A phenylalanine on one of the target's helices, flanked in the binding site by an arginine and an aspartate, offered a binder an aromatic surface with charges close at hand. The target was an HTH tetR-type domain-containing protein from Mycobacteriaceae, and the binder was a helical miniprotein of 63 residues. Nothing was measured in the lab: every structure was computed, and every outcome was judged from the predicted interface.

Target sequence: MAPKPKSTRLSVEDWLEVGYTVLAEEGVRALKVERLCQQAGVTRGSFYWHFEDIDNYRAALVESWNKFLERDRQALSELDSLPPRQRLSAMMGTLVSPQYWMLERAMREWARLDPVAAENIRAADRHLLRTVTKAYRDYGFSPEDAKLRAELTFAAGIGLLHLTGSAEQAQSLAQRERFLDLMLTEAGVASDH

Starting binder sequence: MSRSEIVGPIEFHEFYVKFQIKFLKKNDGSKKFKNFVDLFEEFEKEFDKKIDKVVEKRLKELQ

A model of the two together, with the target as the first chain:
Amino acid sequence: MAPKPKSTRLSVEDWLEVGYTVLAEEGVRALKVERLCQQAGVTRGSFYWHFEDIDNYRAALVESWNKFLERDRQALSELDSLPPRQRLSAMMGTLVSPQYWMLERAMREWARLDPVAAENIRAADRHLLRTVTKAYRDYGFSPEDAKLRAELTFAAGIGLLHLTGSAEQAQSLAQRERFLDLMLTEAGVASDH
Amino acid sequence: MSRSEIVGPIEFHEFYVKFQIKFLKKNDGSKKFKNFVDLFEEFEKEFDKKIDKVVEKRLKELQ
């Protein structure tokens, strides 16, 4: 039985997606009831039906982000069965969406002000570093070289969040493949020593 | 409005990640998916189908 039309009824999940959009575009300082309602195209009453106040909403958003980070960690574990280059390629591919790129930057900036968000991101980053390090080791690098390459890969990803400021900065996927080729290349065969 | 803006950034990201894992496992290093460009082209085909369904649902709700 098809549900009947409803006047712009937003679930909690819908409100959280509105918040992510506002965060990605304008940052945490824009998370205000009026701005959220403007983005959603609904009234303040619709907001207060679900959330006591803006602090309650912000806490829900941080919790939702943590749940997302947990799901993302679980998805990363599914990569363990792939060849190591494909694992690295897949992890590099998670940053292809400009909107997600801006959201991740905004969340990392918010984490500077929110200890819960900071702890959650730190835990997710440690899991990512372990996964990337394992991929380099499985590719054939020594434990020391694999750790270094994983740290450089992570640092490059973080740096790129700050070099890319808008959707038009979503670069050619081929450029990301060339980065991976560089990270896997043994120029001068130094890896044997 | 771009197609990726029809859904939120989290929903877009998770759809992409699930697609990527599924196709990499299905192809198991096959020649079809040699790099990100090829993978993303296949992703866009599947994402267009998802967007068509979202748009269709919203149009029904406006009747």

The binder's second helix made most of the initial contacts, running from the target's Tyr20 and Leu103, past Phe68, to Leu79 and Leu82. Its third helix supplied the rest. Each design mutated the incumbent, the best binder so far, and was compared with it.

## Design 1: F12H+H13F

The pair F12H+H13F ranked far worse than the starting binder and was dropped. In the second helix, Phe12 had rested on the target's Ser97, while His13 had fitted against the target's Phe68, Thr94 and Tyr100 and hydrogen-bonded to Asp72. The mutant could not be placed reliably on the target. Phenylalanine cannot make histidine's side-chain hydrogen bond, which may have mattered, but the two mutations could not be judged separately.

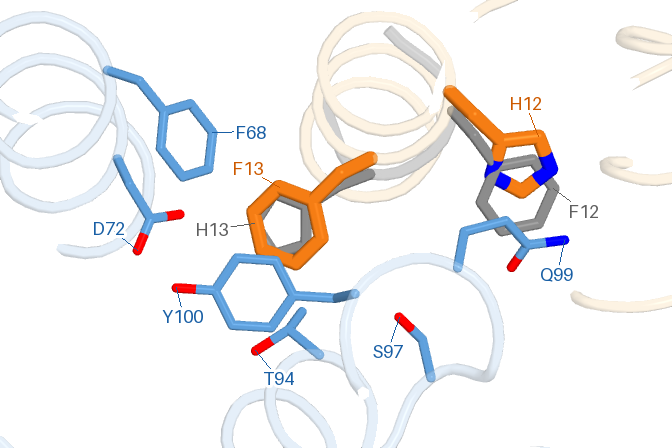
F12H+H13F near the target's Phe68, Asp72, Thr94, Ser97 and Tyr100, with old side chains gray, new ones orange and target residues blue. In every panel, a dashed line is a polar contact in that particular model; some don't hold up in repeat predictions, and the text doesn't count them.

## Design 2: E14A

E14A left the ranking about the same, so the incumbent stayed. The binder's Glu14 had lain against the target's Phe68 and formed a salt bridge with Arg71, whereas alanine made no lasting contact. The salt bridge appeared dispensable, perhaps because water competes well for surface charges.

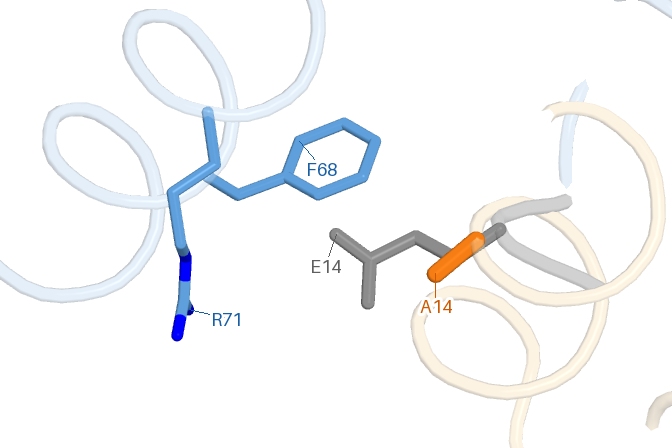
E14A beside the target's Phe68 and Arg71.

## Design 3: Y16E

With Y16E, predicted stability was essentially unchanged, and the mutation was not kept. Tyr16, further along the second helix, had covered the target's Gly93 and Val96, while glutamate only grazed Ser97. New hydrogen bonds from the backbone of binder residues 10 and 11 to the target's Glu17 may have offset the lost packing.

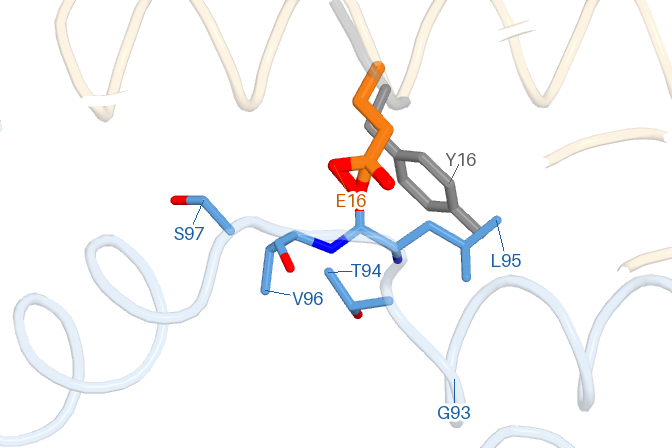
Y16E with the target's Gly93, Val96 and Ser97.

## Design 4: E14R

E14R ranked worse and was set aside. The binder's contacts with the target's Phe68 and Arg71 gave way to an uncertain binding mode. Since alanine had been tolerated, losing the salt bridge was an unlikely cause. More plausibly, a long, positive side chain fitted poorly beside another arginine.

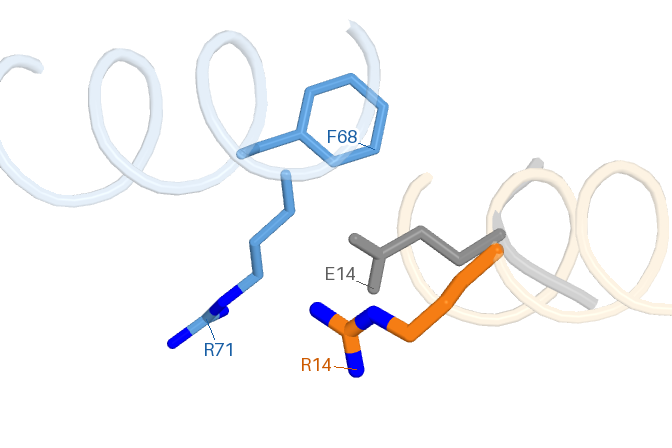
E14R next to the target's Phe68 and Arg71.

## Design 5: V7L

V7L was predicted to stabilize the complex and became the incumbent. In the binder's first helix, Val7 had made no persistent contact with the target, and the longer leucine just brushed the target's Gln99. So faint a contact hardly explained the gain. Leucine favors helices more than valine does, so it may have steadied the binder itself.

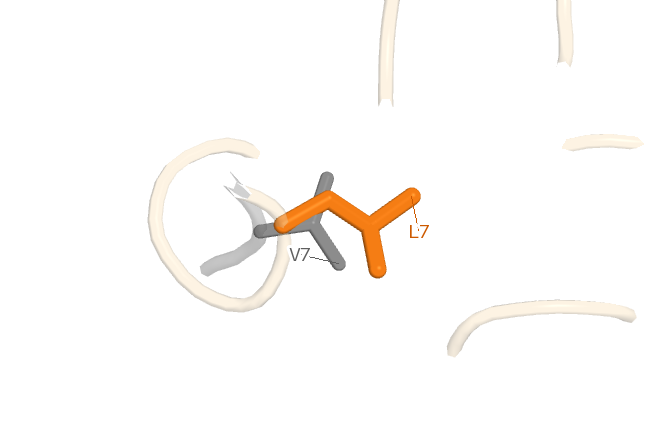
V7L, with no target residue near enough to be drawn.

## Design 6: Y16F

Y16F ranked level with the incumbent and was not adopted. Phenylalanine covered the target's Gly93 and Val96 just as tyrosine had, suggesting that the hydroxyl contributed little.

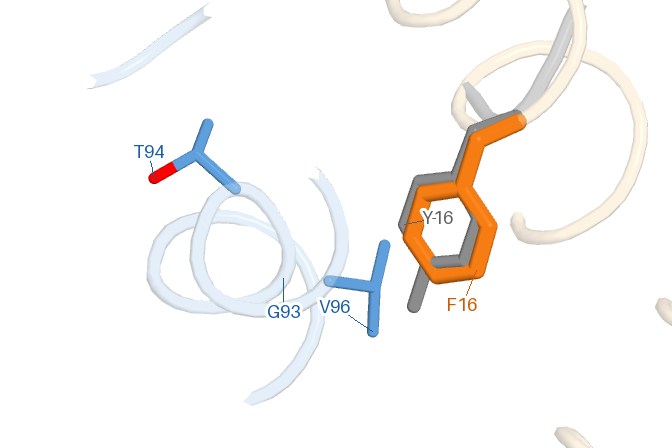
Y16F by the target's Gly93, Thr94 and Val96.

## Design 7: E14Y

The prediction for E14Y was a large destabilization, so the binder kept Glu14. Where glutamate had met the target's Phe68 and Arg71, tyrosine left no dependable model of the complex. Taken with the alanine and arginine results, this suggested that the position could spare its contacts but had little room for bulk.

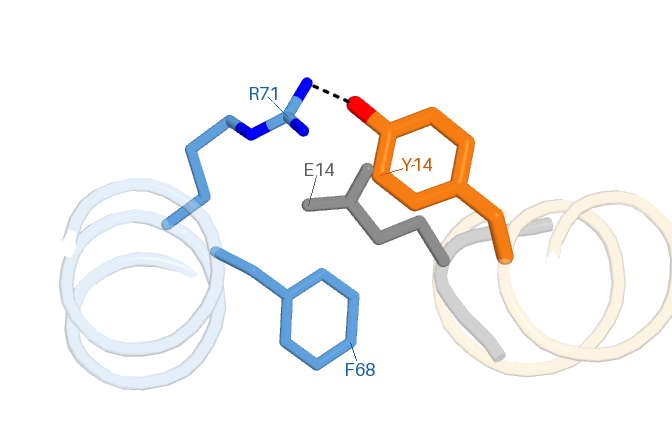
E14Y alongside the target's Phe68 and Arg71.

## Design 8: Y16N

Y16N ranked worse, and the incumbent stood. Asparagine traded the ring's packing on the target's Gly93 and Val96 for a hydrogen bond to the Gly93 backbone. The binder's Gln20 also lost its hydrogen bond to the backbone of the target's Ala90. Glutamate had shed the same packing without penalty, so that second loss, or asparagine's poor fit in helices, seemed a likelier cause.

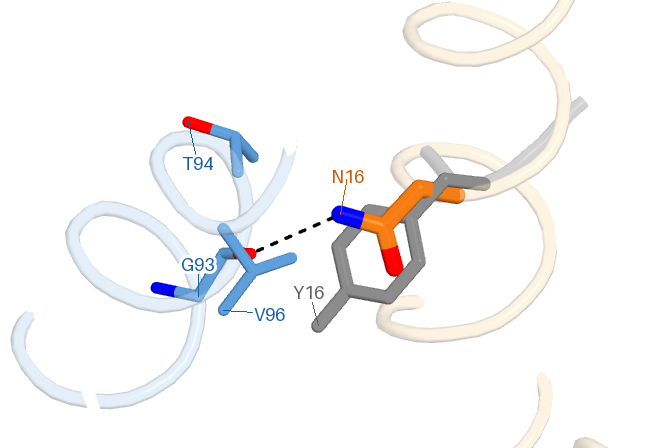
Y16N near the target's Gly93, Thr94 and Val96.

## Design 9: Q20S+L24Y

Together, Q20S+L24Y were predicted to destabilize the complex severely, and neither was retained. In the second helix, Gln20 had touched the target's Ala90 and hydrogen-bonded to its backbone, while Leu24 had leaned on the target's Leu82. The mutant's placement was unreliable. Serine may have been too short, tyrosine too large, or both.

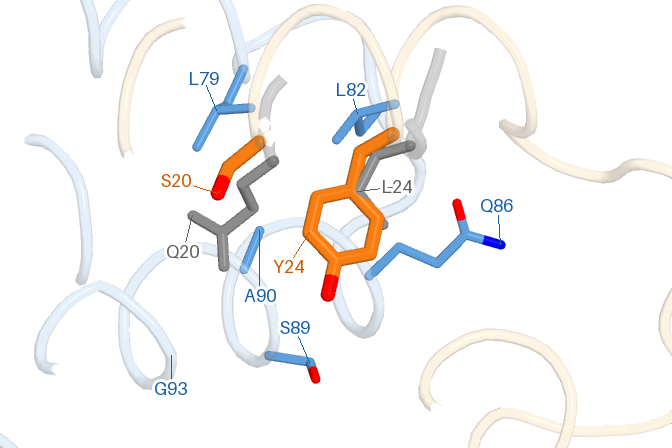
Q20S+L24Y among the target's Leu79, Leu82, Gln86 and Ala90.

## Design 10: H13D

H13D ranked far below the incumbent and was discarded. No trustworthy arrangement replaced the contacts of the binder's His13 with the target's Phe68, Thr94, Tyr100 and Asp72. Aspartate probably filled this partly aromatic site poorly while bringing a negative charge close to Asp72. Unlike the first design, this one isolated position 13 as sensitive.

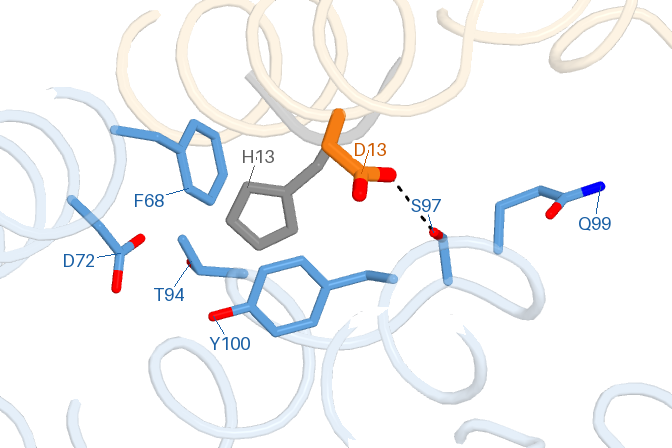
H13D amid the target's Phe68, Asp72, Thr94 and Tyr100.

## Design 11: L7N

L7N was predicted to destabilize the complex, so the binder retained Leu7. A glancing contact with the target's Gln99 became an equally faint one with Glu17. Again the contacts explained little, although asparagine's weak helix preference fitted the idea that this position supported the binder's fold.

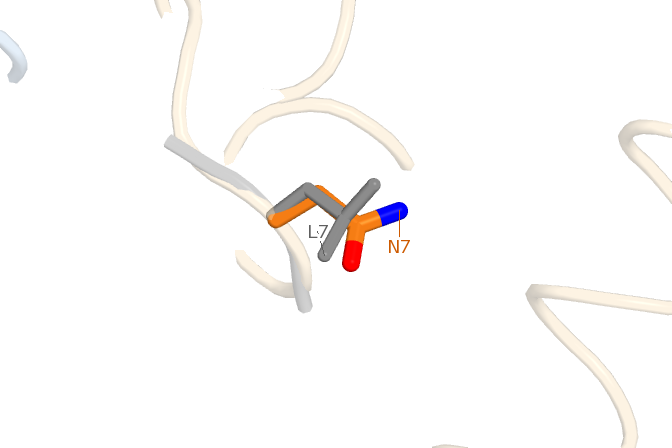
L7N, with no target residue within drawing range.

## Design 12: P9I

P9I ranked better and took over as the incumbent. Near the start of the second helix, Pro9 had contacted the target's Tyr20, Gln99 and Leu103. Isoleucine kept the last two, exchanged Tyr20 for Tyr100, and hydrogen-bonded through its backbone to the target's Glu17. Proline lacks an amide hydrogen, so replacing it plausibly freed a donor for that carboxylate while preserving nonpolar packing.

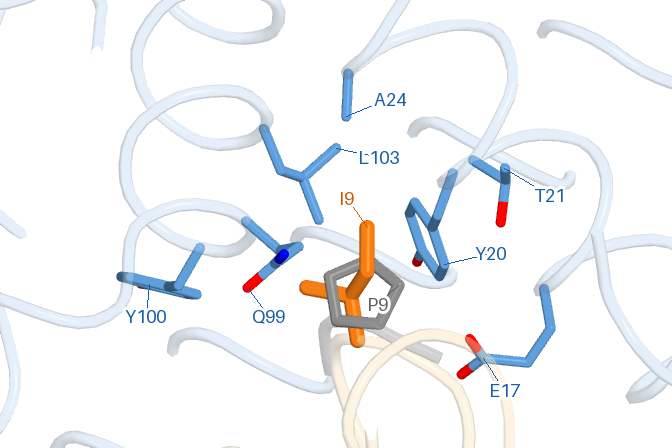
P9I with the target's Glu17, Tyr20, Gln99, Tyr100 and Leu103.

## Design 13: I21W

A worse ranking followed I21W, which was not carried forward. The binder's Ile21 had nestled against the target's Ala75, Glu78 and Leu79. Tryptophan lost Ala75 and gained a hydrogen bond to the Glu78 backbone, while the binder's Lys25 lost all its contacts with Glu78, including a salt bridge. The large ring probably displaced the lysine.

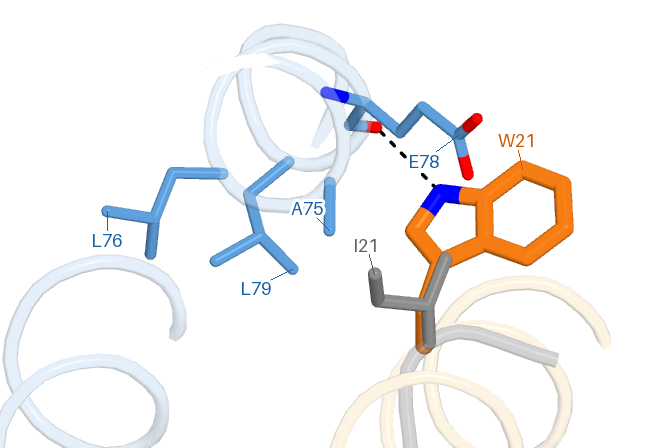
I21W against the target's Ala75, Glu78 and Leu79.

## Design 14: I10V+F36N

I10V+F36N was predicted to stabilize the complex, making it the new incumbent. The binder's Ile10 had touched the target's Tyr20, Trp65, Phe68 and Leu103. Valine kept only Tyr20 and Phe68, but the backbone at binder positions 10 and 11 now hydrogen-bonded to the target's Glu17. The binder's His13 also gained a hydrogen bond to the target's Thr94 backbone.

In the third helix, Phe36 had lain on the target's Arg85 and Gln86, whereas asparagine met Glu177. A smaller residue 10 may have let the second helix settle closer to Glu17, but neither mutation was tested alone.

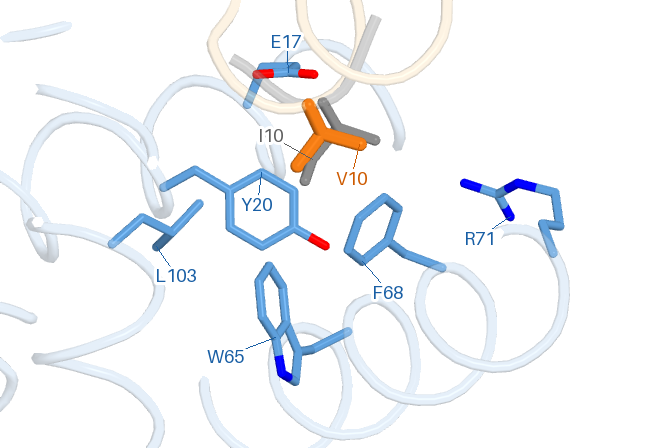
I10V with the target's Glu17, Tyr20, Trp65, Phe68 and Leu103.

## Design 15: I21V

I21V made no appreciable difference to the ranking, and the binder kept Ile21. Valine still touched the target's Glu78 and Leu79 but missed Ala75. The binder's Lys25 lost its hydrogen bond to the Glu78 backbone yet kept the salt bridge. Trimming this side chain was thus better tolerated than enlarging it.

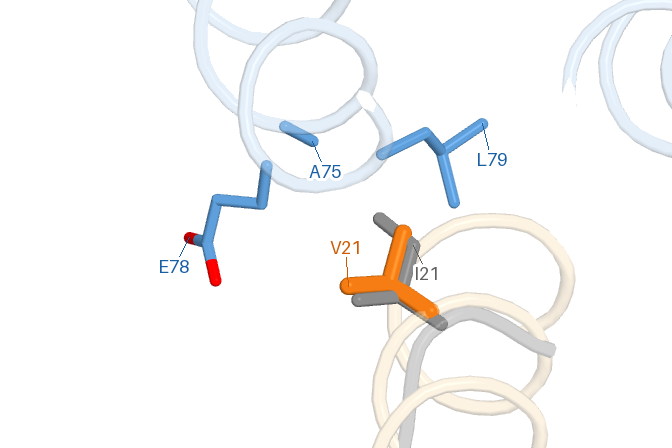
I21V beside the target's Ala75, Glu78 and Leu79.

## What the target wants

The best binder was design 14, carrying V7L+P9I+I10V+F36N. It ranked far better than the start, and its interface was predicted with confidence.

Final binder sequence: MSRSEILGIVEFHEFYVKFQIKFLKKNDGSKKFKNNVDLFEEFEKEFDKKIDKVVEKRLKELQ

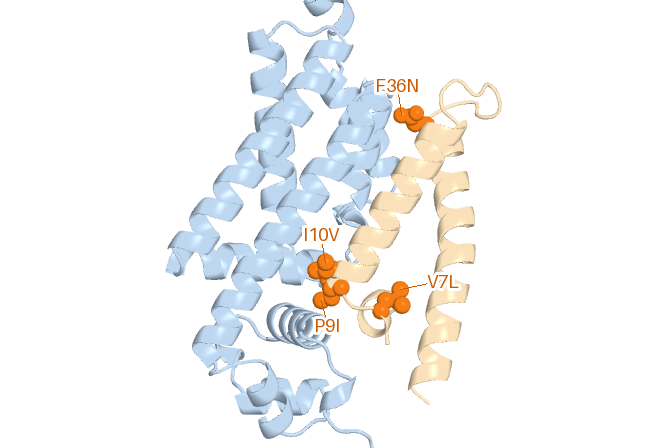
The whole final complex, with the target pale blue, the binder pale orange and side chains that differ from the start shown as orange spheres.

The predictions favored an interface carried by the binder's second helix. At its start, they favored nonpolar side chains, isoleucine at 9 and valine at 10, with the backbone of positions 9 to 11 available to the target's Glu17. Histidine suited position 13, among the target's Phe68, Thr94 and Tyr100, and a modest aliphatic residue suited position 21, beside the target's Leu79. The binder's Gln20 and Leu24 were best kept, though they were only tested together. Outside that helix, leucine was preferred at 7, while asparagine at 36 was supported only in combination with valine at 10.

Binder position 14 accepted glutamate or alanine, and position 16 accepted tyrosine, phenylalanine or glutamate. The predictions argued against aspartate at 13, arginine or tyrosine at 14, tryptophan at 21, and asparagine at the helical positions 7 and 16.